The site on this alphaproteobacterial exonuclease posed a mixed chemical problem: a largely nonpolar helical face, flanked by glutamates, lay beside a strand with backbone groups available for hydrogen bonding. The binder was a nanobody, numbered here sequentially along its chain. All structures and binding outcomes came from computed predictions, not measurements.

Target sequence: MRAKYIDRLAGEILTGEPDPDSFSTAHMERGKEMEAEARAWYAMTYAPVEQVGFIRLGRAGASPDSLVGDAGGLEIKTAMPTVHLPRLRKGELPNEHRAQVQGNLWISGRQWWDFMSYWPGLPPLVIRVPRDEAYIAKLAAAVDAFNEELDAAVDAIRTFQDFRRAAA

Starting nanobody: QVQLQESGGGLVQSGGSLRLSCAASRNISSSNIMGWYRQAPGNQRELVASIFSGGRTYYVDSVKGRFTISRDIAENTVYLQMNSLNPEDTAVYYCKGVWSSFITTEAYWGKGTQVTVSS

Folding the sequences together gives this model.
């Protein structure tokens, strides 16, 4: 895994600094290809999937990877072998993705979400995660609190601008 | 709609070889994955081998070194070369392919071809 990072750095050194557009485009294309491969593997093994854009529920939103049928969704994480292989051994939803998965469930209103860890040439990990209503309630409360803080900050700026305008 | 038609199955003695073919009604160069599954009596259908759009292949452990998946874009056909067959390879073999539309990624099955390996 560290050899792959070294190879990328060597390529940048030997060719000079990459064109931001060239580098961004190549990086985006590799990411798109790997994710598309994972999605195809999922469809081959489990069920058809439908890609979606941003989904809103009030002032909250999510950008899920895909929807699955009427009741579920799919989140794909491409992960280098140093991350993917431990996930395979543990066989559980990684803690760092719990909020994203439960957030997708909350915002979409769906009943389950498959989490997929993927790296080409290794067995994929697919974990079906049900709604955790207690956790979702905590997420919703945290979003409400954040929006209240944002509203207060916006109001403070408007009040300062109004005071400045009146003094002028 | 995608139609997949398998051929090349039959009866073969242990140690023998067969080559299965899967003709597709949709251009296989645009498929995300093509693959072969098999189902023995009383068992669930299981993946045997797959070939990704970029040419990378995958094999289950029980067939590694004995089976080879390949494709011929010009003939629009996917192949499974099966060597060193044994009675445990007896099953109905199914072709499966995955294609994407703009937003949907979905798989299609063939109707299957019987492979029987006698002792």
């Amino acid at each position: 895994m560290r050899a792959k990072y070294i190879d990328r750095l060597a390529g940048e050194i030997l060719t000079g600094e990459p064109d931001p557009d060239s580098f961004s485009t190549a990086h985006m294309e590799r990411g798109k290809e790997m994710e598309a491969e994972a999605r195809a593997w999922y469809a081959m093994t489990y069920a058809p999937v439908e890609q979606v854009g941003f989904i809103r529920l009030g002032r909250a939103g999510a950008s899920p990877d895909s929807l699955v049928g009427d009741a579920g969704g799919l989140e794909i994480k491409t992960a280098m072998p140093t991350v993917h292989l431990p996930r395979l051994r543990k066989g559980e939803l990684p803690n760092e993705h719990r909020a994203q998965v439960q957030g997708n469930l909350w915002i979409s209103g769906r009943q389950w979400w498959d989490f997929m860890s993927y790296w080409p040439g290794l067995p994929p990990l697919v974990i079906r995660v049900p709604r955790d209503e207690a956790y979702i309630a905590k997420l919703a409360a945290a979003v409400d609190a954040f929006n209240e803080e944002l509203d207060a900050a916006v109001d403070a700026i408007r009040t300062f601008q109004d005071f400045r305008r009146a003094a002028a | 709609q995608v139609q997949l038609q398998e051929s090349g199955g039959g009866l073969v003695q242990s140690g023998g070889s067969l080559r299965l073919s899967c003709a597709a009604s949709r251009n296989i160069s645009s498929s995300n994955i093509m693959g072969w599954y098999r189902q023995a009596p009383g068992n669930q259908r299981e993946l045997v081998a797959s070939i990704f759009s970029g040419g990378r292949t995958y094999y289950v452990d029980s067939v590694k070194g004995r089976f080879t998946i390949s494709r011929d874009i010009a003939e629009n056909t996917v192949y499974l070369q099966m060597n060193s067959l044994n009675p445990e390879d007896t099953a109905v073999y199914y072709c499966k392919g995955v294609w994407s539309s703009f937003i949907t990624t979905e798989a299609y099955w063939g109707k299957g071809t019987q492979v029987t390996v006698s002792s």

At the start, binder Ile33 and Val98 lay against the target helix around Ala40 and Met44, and binder Arg56 formed a salt bridge with target Glu37. CDR3 residues 103 and 105 paired their backbones with Gln51 and Val49 of the target strand.

## Candidate 1

Consider isoleucine 33 to leucine with threonine 104 to isoleucine. Relative to the starting nanobody, predicted affinity was raised. In CDR1, Leu33 kept the contacts with target Ala40, Trp41 and Met44. In CDR3, Thr104 had only grazed target Val49, whereas Ile104 packed against target Glu50. That added packing may have helped, although neither substitution was tested alone. This became the running best.

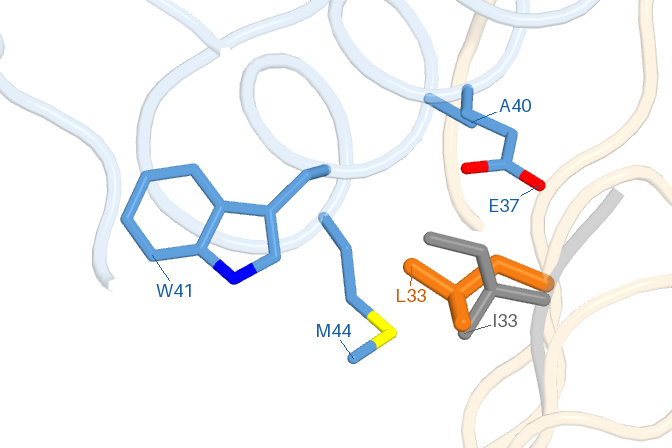
Isoleucine 33 to leucine near target Ala40, Trp41 and Met44, with the old side chain gray, the new one orange and target residues blue. These views use one predicted model apiece and draw its polar contacts as dashes; some don't hold up in repeat predictions, and the text doesn't count them.

## Candidate 2

Under asparagine 32 to leucine and serine 50 to arginine, predicted affinity moved sharply downward. Binder Asn32 had rested on target Ala40, and Ser50, in CDR2, had just reached target Met44. The variant had no reliable pose, so its contacts could not explain the loss.

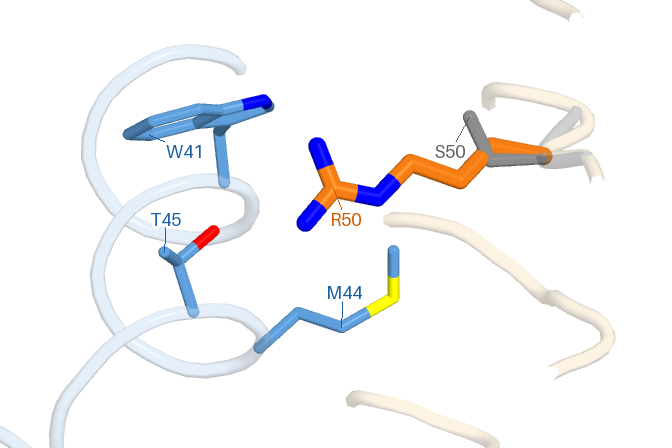
Serine 50 to arginine, overlaid on the earlier pose, near target Trp41, Met44 and Thr45.

## Candidate 3

With serine 50 to asparagine, isoleucine 103 to methionine and glutamate 106 to proline, the complex was predicted to be much less stable. Binder Asn50 only brushed the helix. Met103 kept the backbone bond to target Gln51 but shifted its packing from target Glu50 to Val52, and Pro106 largely withdrew from target Pro48. A looser fit along the strand may have outweighed new helix contacts elsewhere.

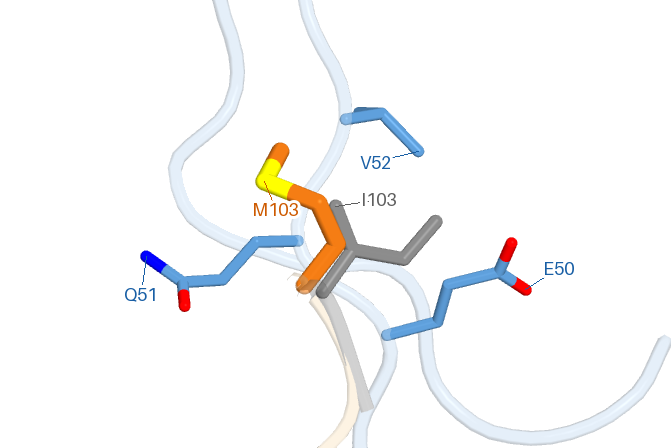
Isoleucine 103 to methionine beside target Glu50, Gln51 and Val52.

## Candidate 4

Introduced into the running best, threonine 105 to glutamate was a major setback for predicted binding. Binder Thr105 had packed against target Arg39 while pairing with the Val49 backbone. Despite that nearby positive charge, glutamate yielded no dependable pose. A longer, charged side chain probably fitted poorly where helix and strand met.

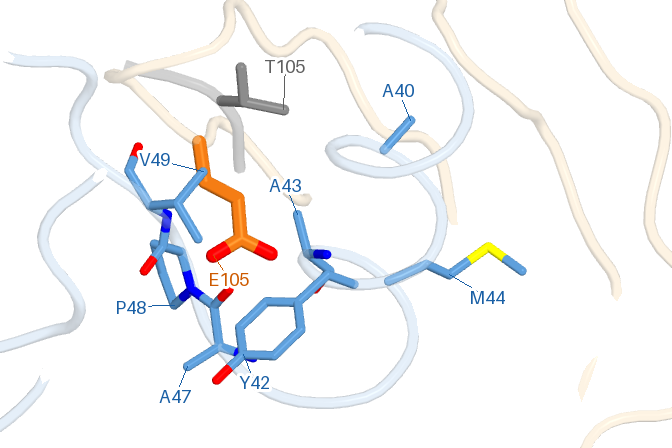
Threonine 105 to glutamate, overlaid on the earlier pose, near target Ala40, Ala43 and Val49.

## Candidate 5

Consider serine 50 to leucine with arginine 56 to isoleucine. Predicted affinity fell far below that of the running best, and the pose became uncertain. Binder Arg56 had bridged to target Glu37, hydrogen-bonded to Tyr118 and packed on Pro120. Isoleucine could supply neither polar interaction, a plausible cause, though Leu50 may have contributed.

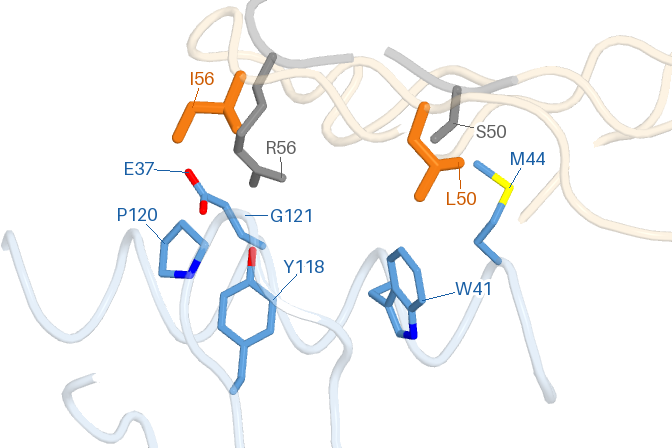
Arginine 56 to isoleucine and serine 50 to leucine, with target Glu37, Trp41, Met44 and Tyr118.

## Candidate 6

Under valine 98 to lysine, computed affinity dropped steeply. Binder Val98, in CDR3, had sat against target Ala40 and Met44. No credible pose emerged with lysine, probably because this nonpolar patch offered little room for a long side chain and no partner for its charge.

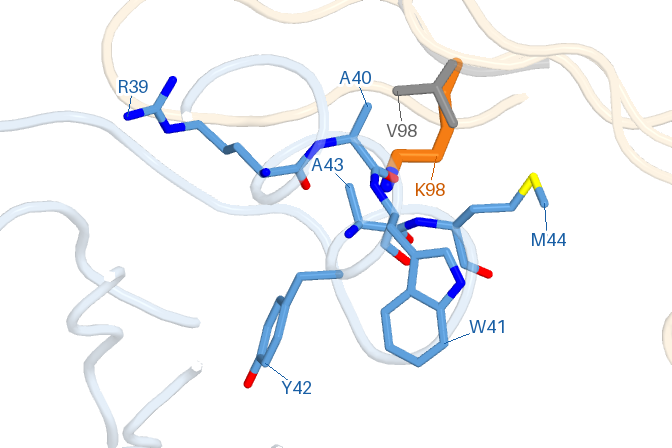
Valine 98 to lysine, overlaid on the earlier pose, near target Ala40, Ala43 and Met44.

## Candidate 7

Once the binder acquired leucine 33 to tyrosine, phenylalanine 102 to glycine and alanine 107 to serine, the modelled complex was far less stable and had no settled pose. Binder Phe102 and Ala107 had made only glancing contacts, while Leu33 had nestled against target Ala40, Trp41 and Met44. Tyrosine may have crowded that spot, or glycine may have loosened CDR3.

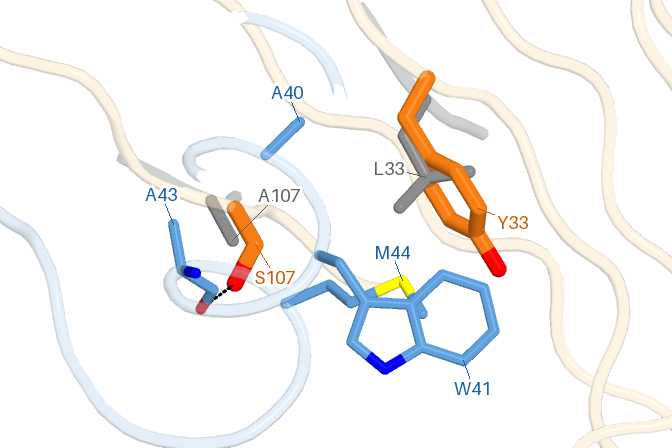
Leucine 33 to tyrosine and alanine 107 to serine, with target Ala40, Trp41, Ala43 and Met44.

## Candidate 8

Introduced together, asparagine 32 to serine and alanine 107 to leucine were a severe setback for predicted binding. Binder Asn32 had packed on target Ala40, and Ala107 had skimmed target Ala43 and Met44. Serine may have been too short or leucine too bulky, but without a trustworthy pose the cause stayed open.

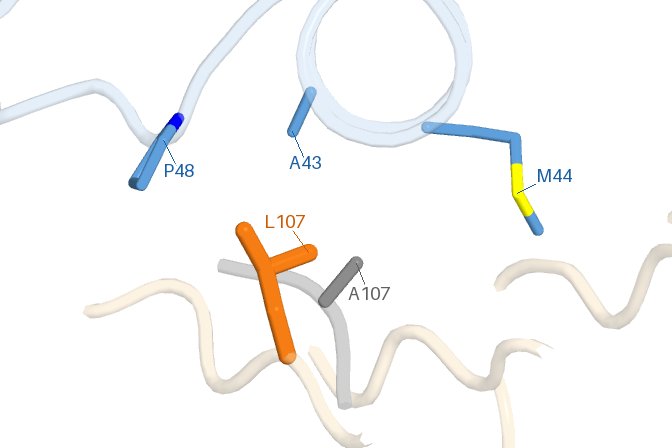
Alanine 107 to leucine near target Ala43, Met44 and Pro48.

## Candidate 9

Consider isoleucine 103 to arginine. Relative to the running best, predicted affinity was raised. Binder Ile103 had simply packed against target Glu50, whereas Arg103 formed a salt bridge with it, keeping both the packing and the backbone bond at target Gln51. Adding a complementary charge without disturbing the strand pairing probably explained the gain. This became the running best.

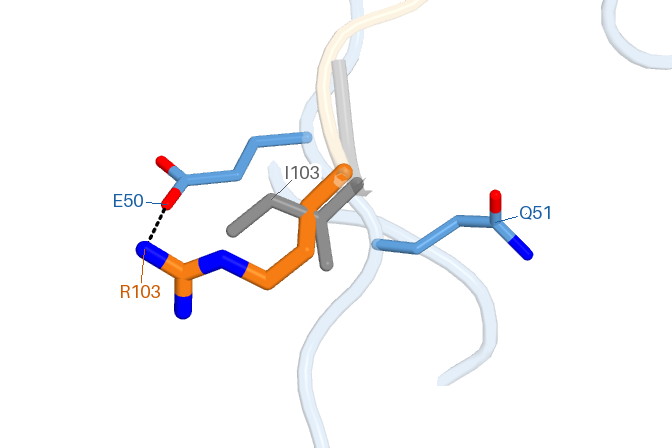
Isoleucine 103 to arginine beside target Glu50 and Gln51.

## Candidate 10

Under phenylalanine 52 to tryptophan and isoleucine 104 to leucine, predicted affinity hardly moved. In CDR2, the larger ring kept the contact with target Glu37 and also reached target Trp41, while binder Leu104 only grazed target Glu50, where isoleucine had packed. The two effects may have cancelled, and neither substitution was kept.

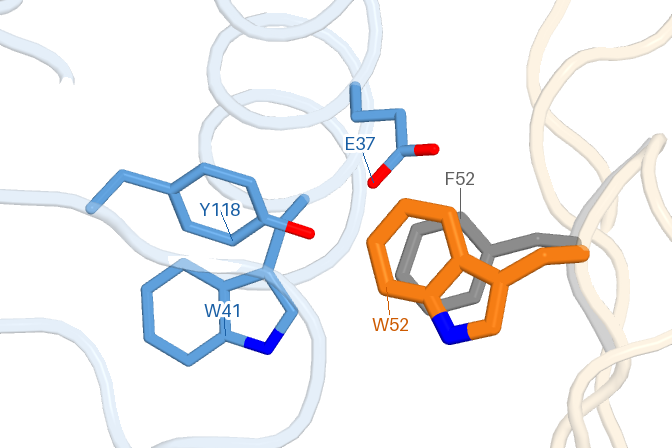
Phenylalanine 52 to tryptophan near target Glu37, Trp41 and Tyr118.

## Candidate 11

With leucine 33 to isoleucine, arginine 103 to valine and isoleucine 104 to threonine, the complex was expected to be much less stable. Binder Ile33 touched the same helix residues as leucine. Val103 kept the backbone bond to target Gln51 but lost the salt bridge to target Glu50, which Thr104 scarcely reached. Backbone pairing apparently needed side-chain support.

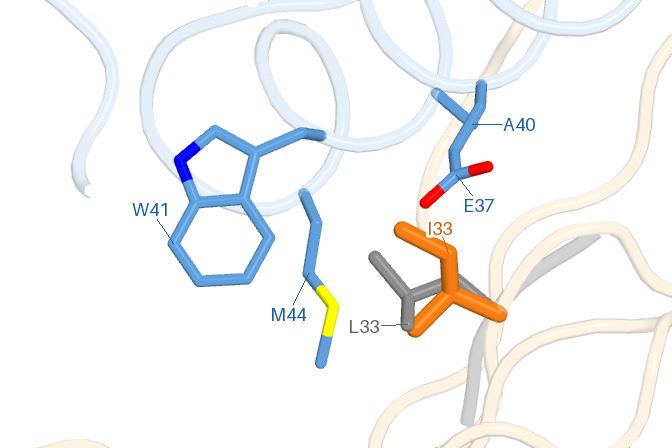
Leucine 33 to isoleucine near target Ala40, Trp41 and Met44.

## Candidate 12

Introduced into the running best, arginine 56 to asparagine and threonine 105 to proline were a large setback for predicted binding, leaving no reliable pose. Asparagine could not reproduce the salt bridge to target Glu37. Proline, which lacks a backbone NH, may have disrupted pairing with target Val49. Either could have been responsible.

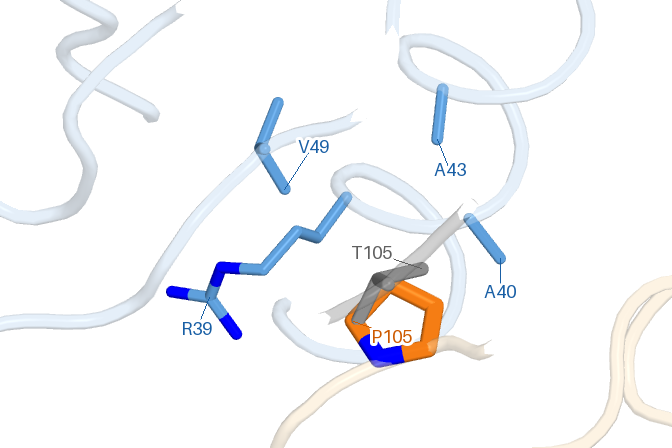
Threonine 105 to proline near target Arg39, Ala43 and Val49.

## Candidate 13

Consider phenylalanine 52 to glutamate with valine 98 to isoleucine. Predicted affinity was greatly lowered, and the pose was unresolved. Binder Phe52 had lain against target Glu37, so glutamate there probably brought like charges together. Ile98 added only one carbon beside target Ala40 and Met44, though its share could not be separated here.

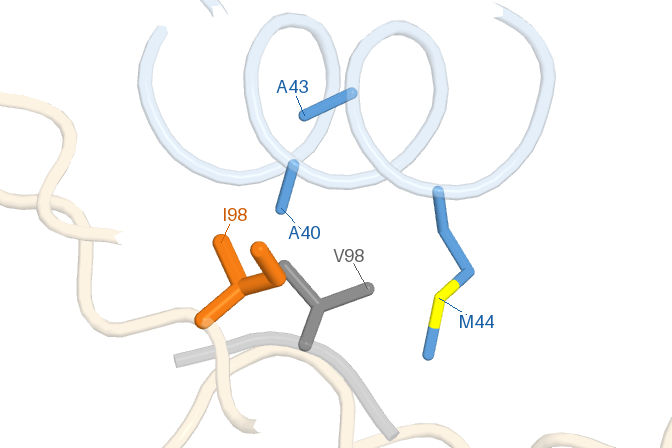
Valine 98 to isoleucine near target Ala40, Ala43 and Met44.

## Candidate 14

Under serine 50 to tyrosine and valine 98 to isoleucine, computed affinity stayed about level. Binder Tyr50 hydrogen-bonded to target Trp41 and packed on it and Met44, while Ile98 additionally reached target Ala43. The contacts did not explain the lack of gain, and neither substitution was kept. Tolerance of Ile98 here pointed toward Glu52 as the problem in candidate 13.

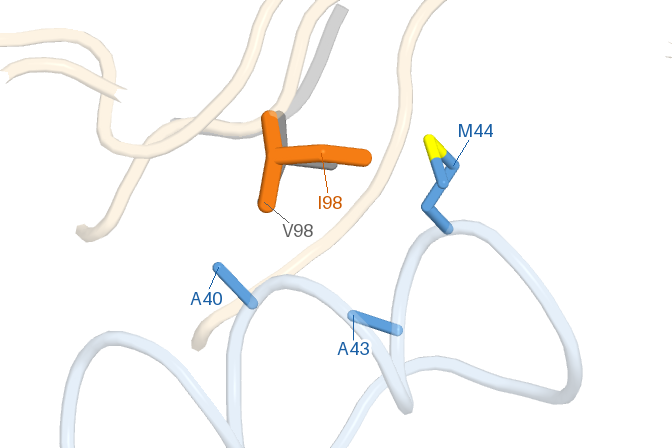
Valine 98 to isoleucine with target Ala40, Ala43 and Met44.

## Candidate 15

Once the binder acquired lysine 96 to valine and isoleucine 104 to aspartate, the modelled complex was less stable. In CDR3, Val96 still packed on target Met44 but lost lysine's hydrogen bond to its backbone. Asp104 replaced packing against target Glu50 with a nearby like charge, and binder Leu33 lost contact with target Trp41. Both substitutions plausibly contributed.

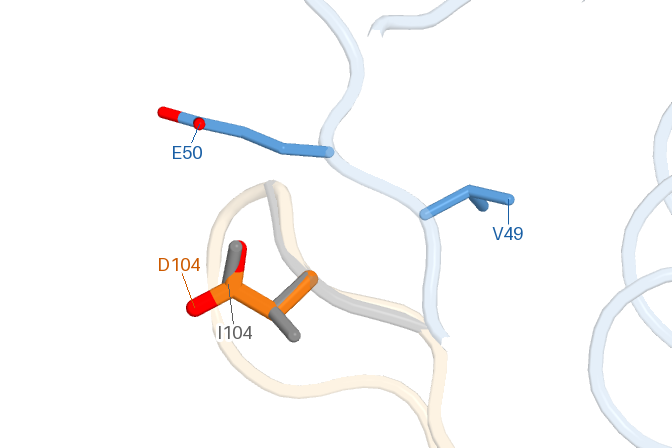
Isoleucine 104 to aspartate beside target Val49 and Glu50.

## Candidate 16

Introduced together, asparagine 32 to leucine, serine 50 to arginine and phenylalanine 102 to arginine were an improvement for predicted binding. Binder Leu32 kept the contact with target Ala40, and Arg50 packed on target Trp41 and Met44, although Arg56 lost its hydrogen bond to target Tyr118. Arg102, like the phenylalanine before it, made no persistent contact. The first two substitutions had fared badly in candidate 2, so Arg102 or the since-acquired Arg103 apparently changed their effect, in a way the contacts did not reveal. All three were kept.

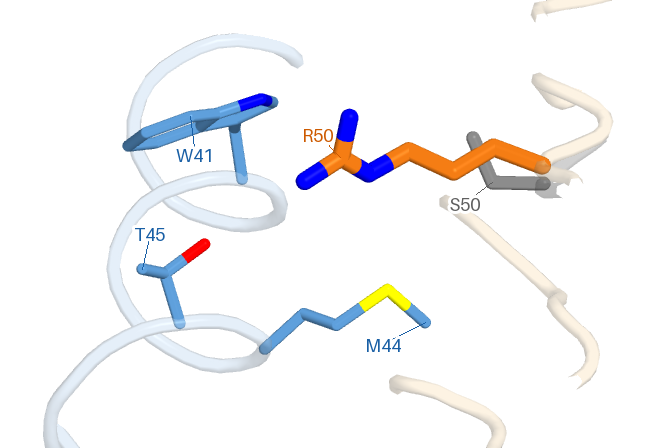
Serine 50 to arginine near target Trp41, Met44 and Thr45.

## What the predictions favored

Candidate 16, which also carried the substitutions of candidates 1 and 9, was the best overall. Its modelled interface was confident, and it was predicted to bind far better than the starting nanobody.

Final nanobody: QVQLQESGGGLVQSGGSLRLSCAASRNISSSLLMGWYRQAPGNQRELVARIFSGGRTYYVDSVKGRFTISRDIAENTVYLQMNSLNPEDTAVYYCKGVWSSRRITEAYWGKGTQVTVSS

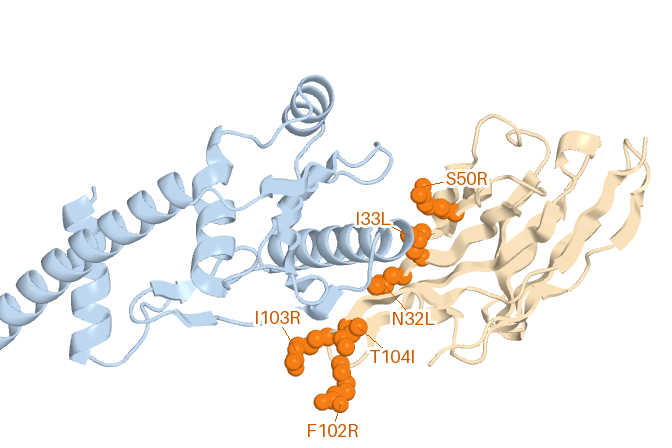
The final complex, with the target pale blue, the binder pale orange and side chains that differ from the start as orange spheres.

Against target Ala40, Trp41 and Met44, the predictions favored moderately sized aliphatic side chains: leucine at binder position 33 and valine or isoleucine at 98, with Lys96 bonding to the Met44 backbone. Leu32 and Arg50 suited this face only in the final combination. Along the strand, they favored backbone pairing through binder positions 103 and 105, with a compact threonine at 105 and isoleucine at 104. Each flanking glutamate was best met by an arginine, binder Arg56 for target Glu37 and binder Arg103 for target Glu50, beside an aromatic ring at binder position 52.

The clearest things to avoid were lysine at binder position 98 and glutamate at 105, each tested alone. On weaker evidence from combined substitutions, the predictions also disfavored acidic residues at 52 or 104, loss of Arg56, proline at 105, and added bulk at 33 or 107.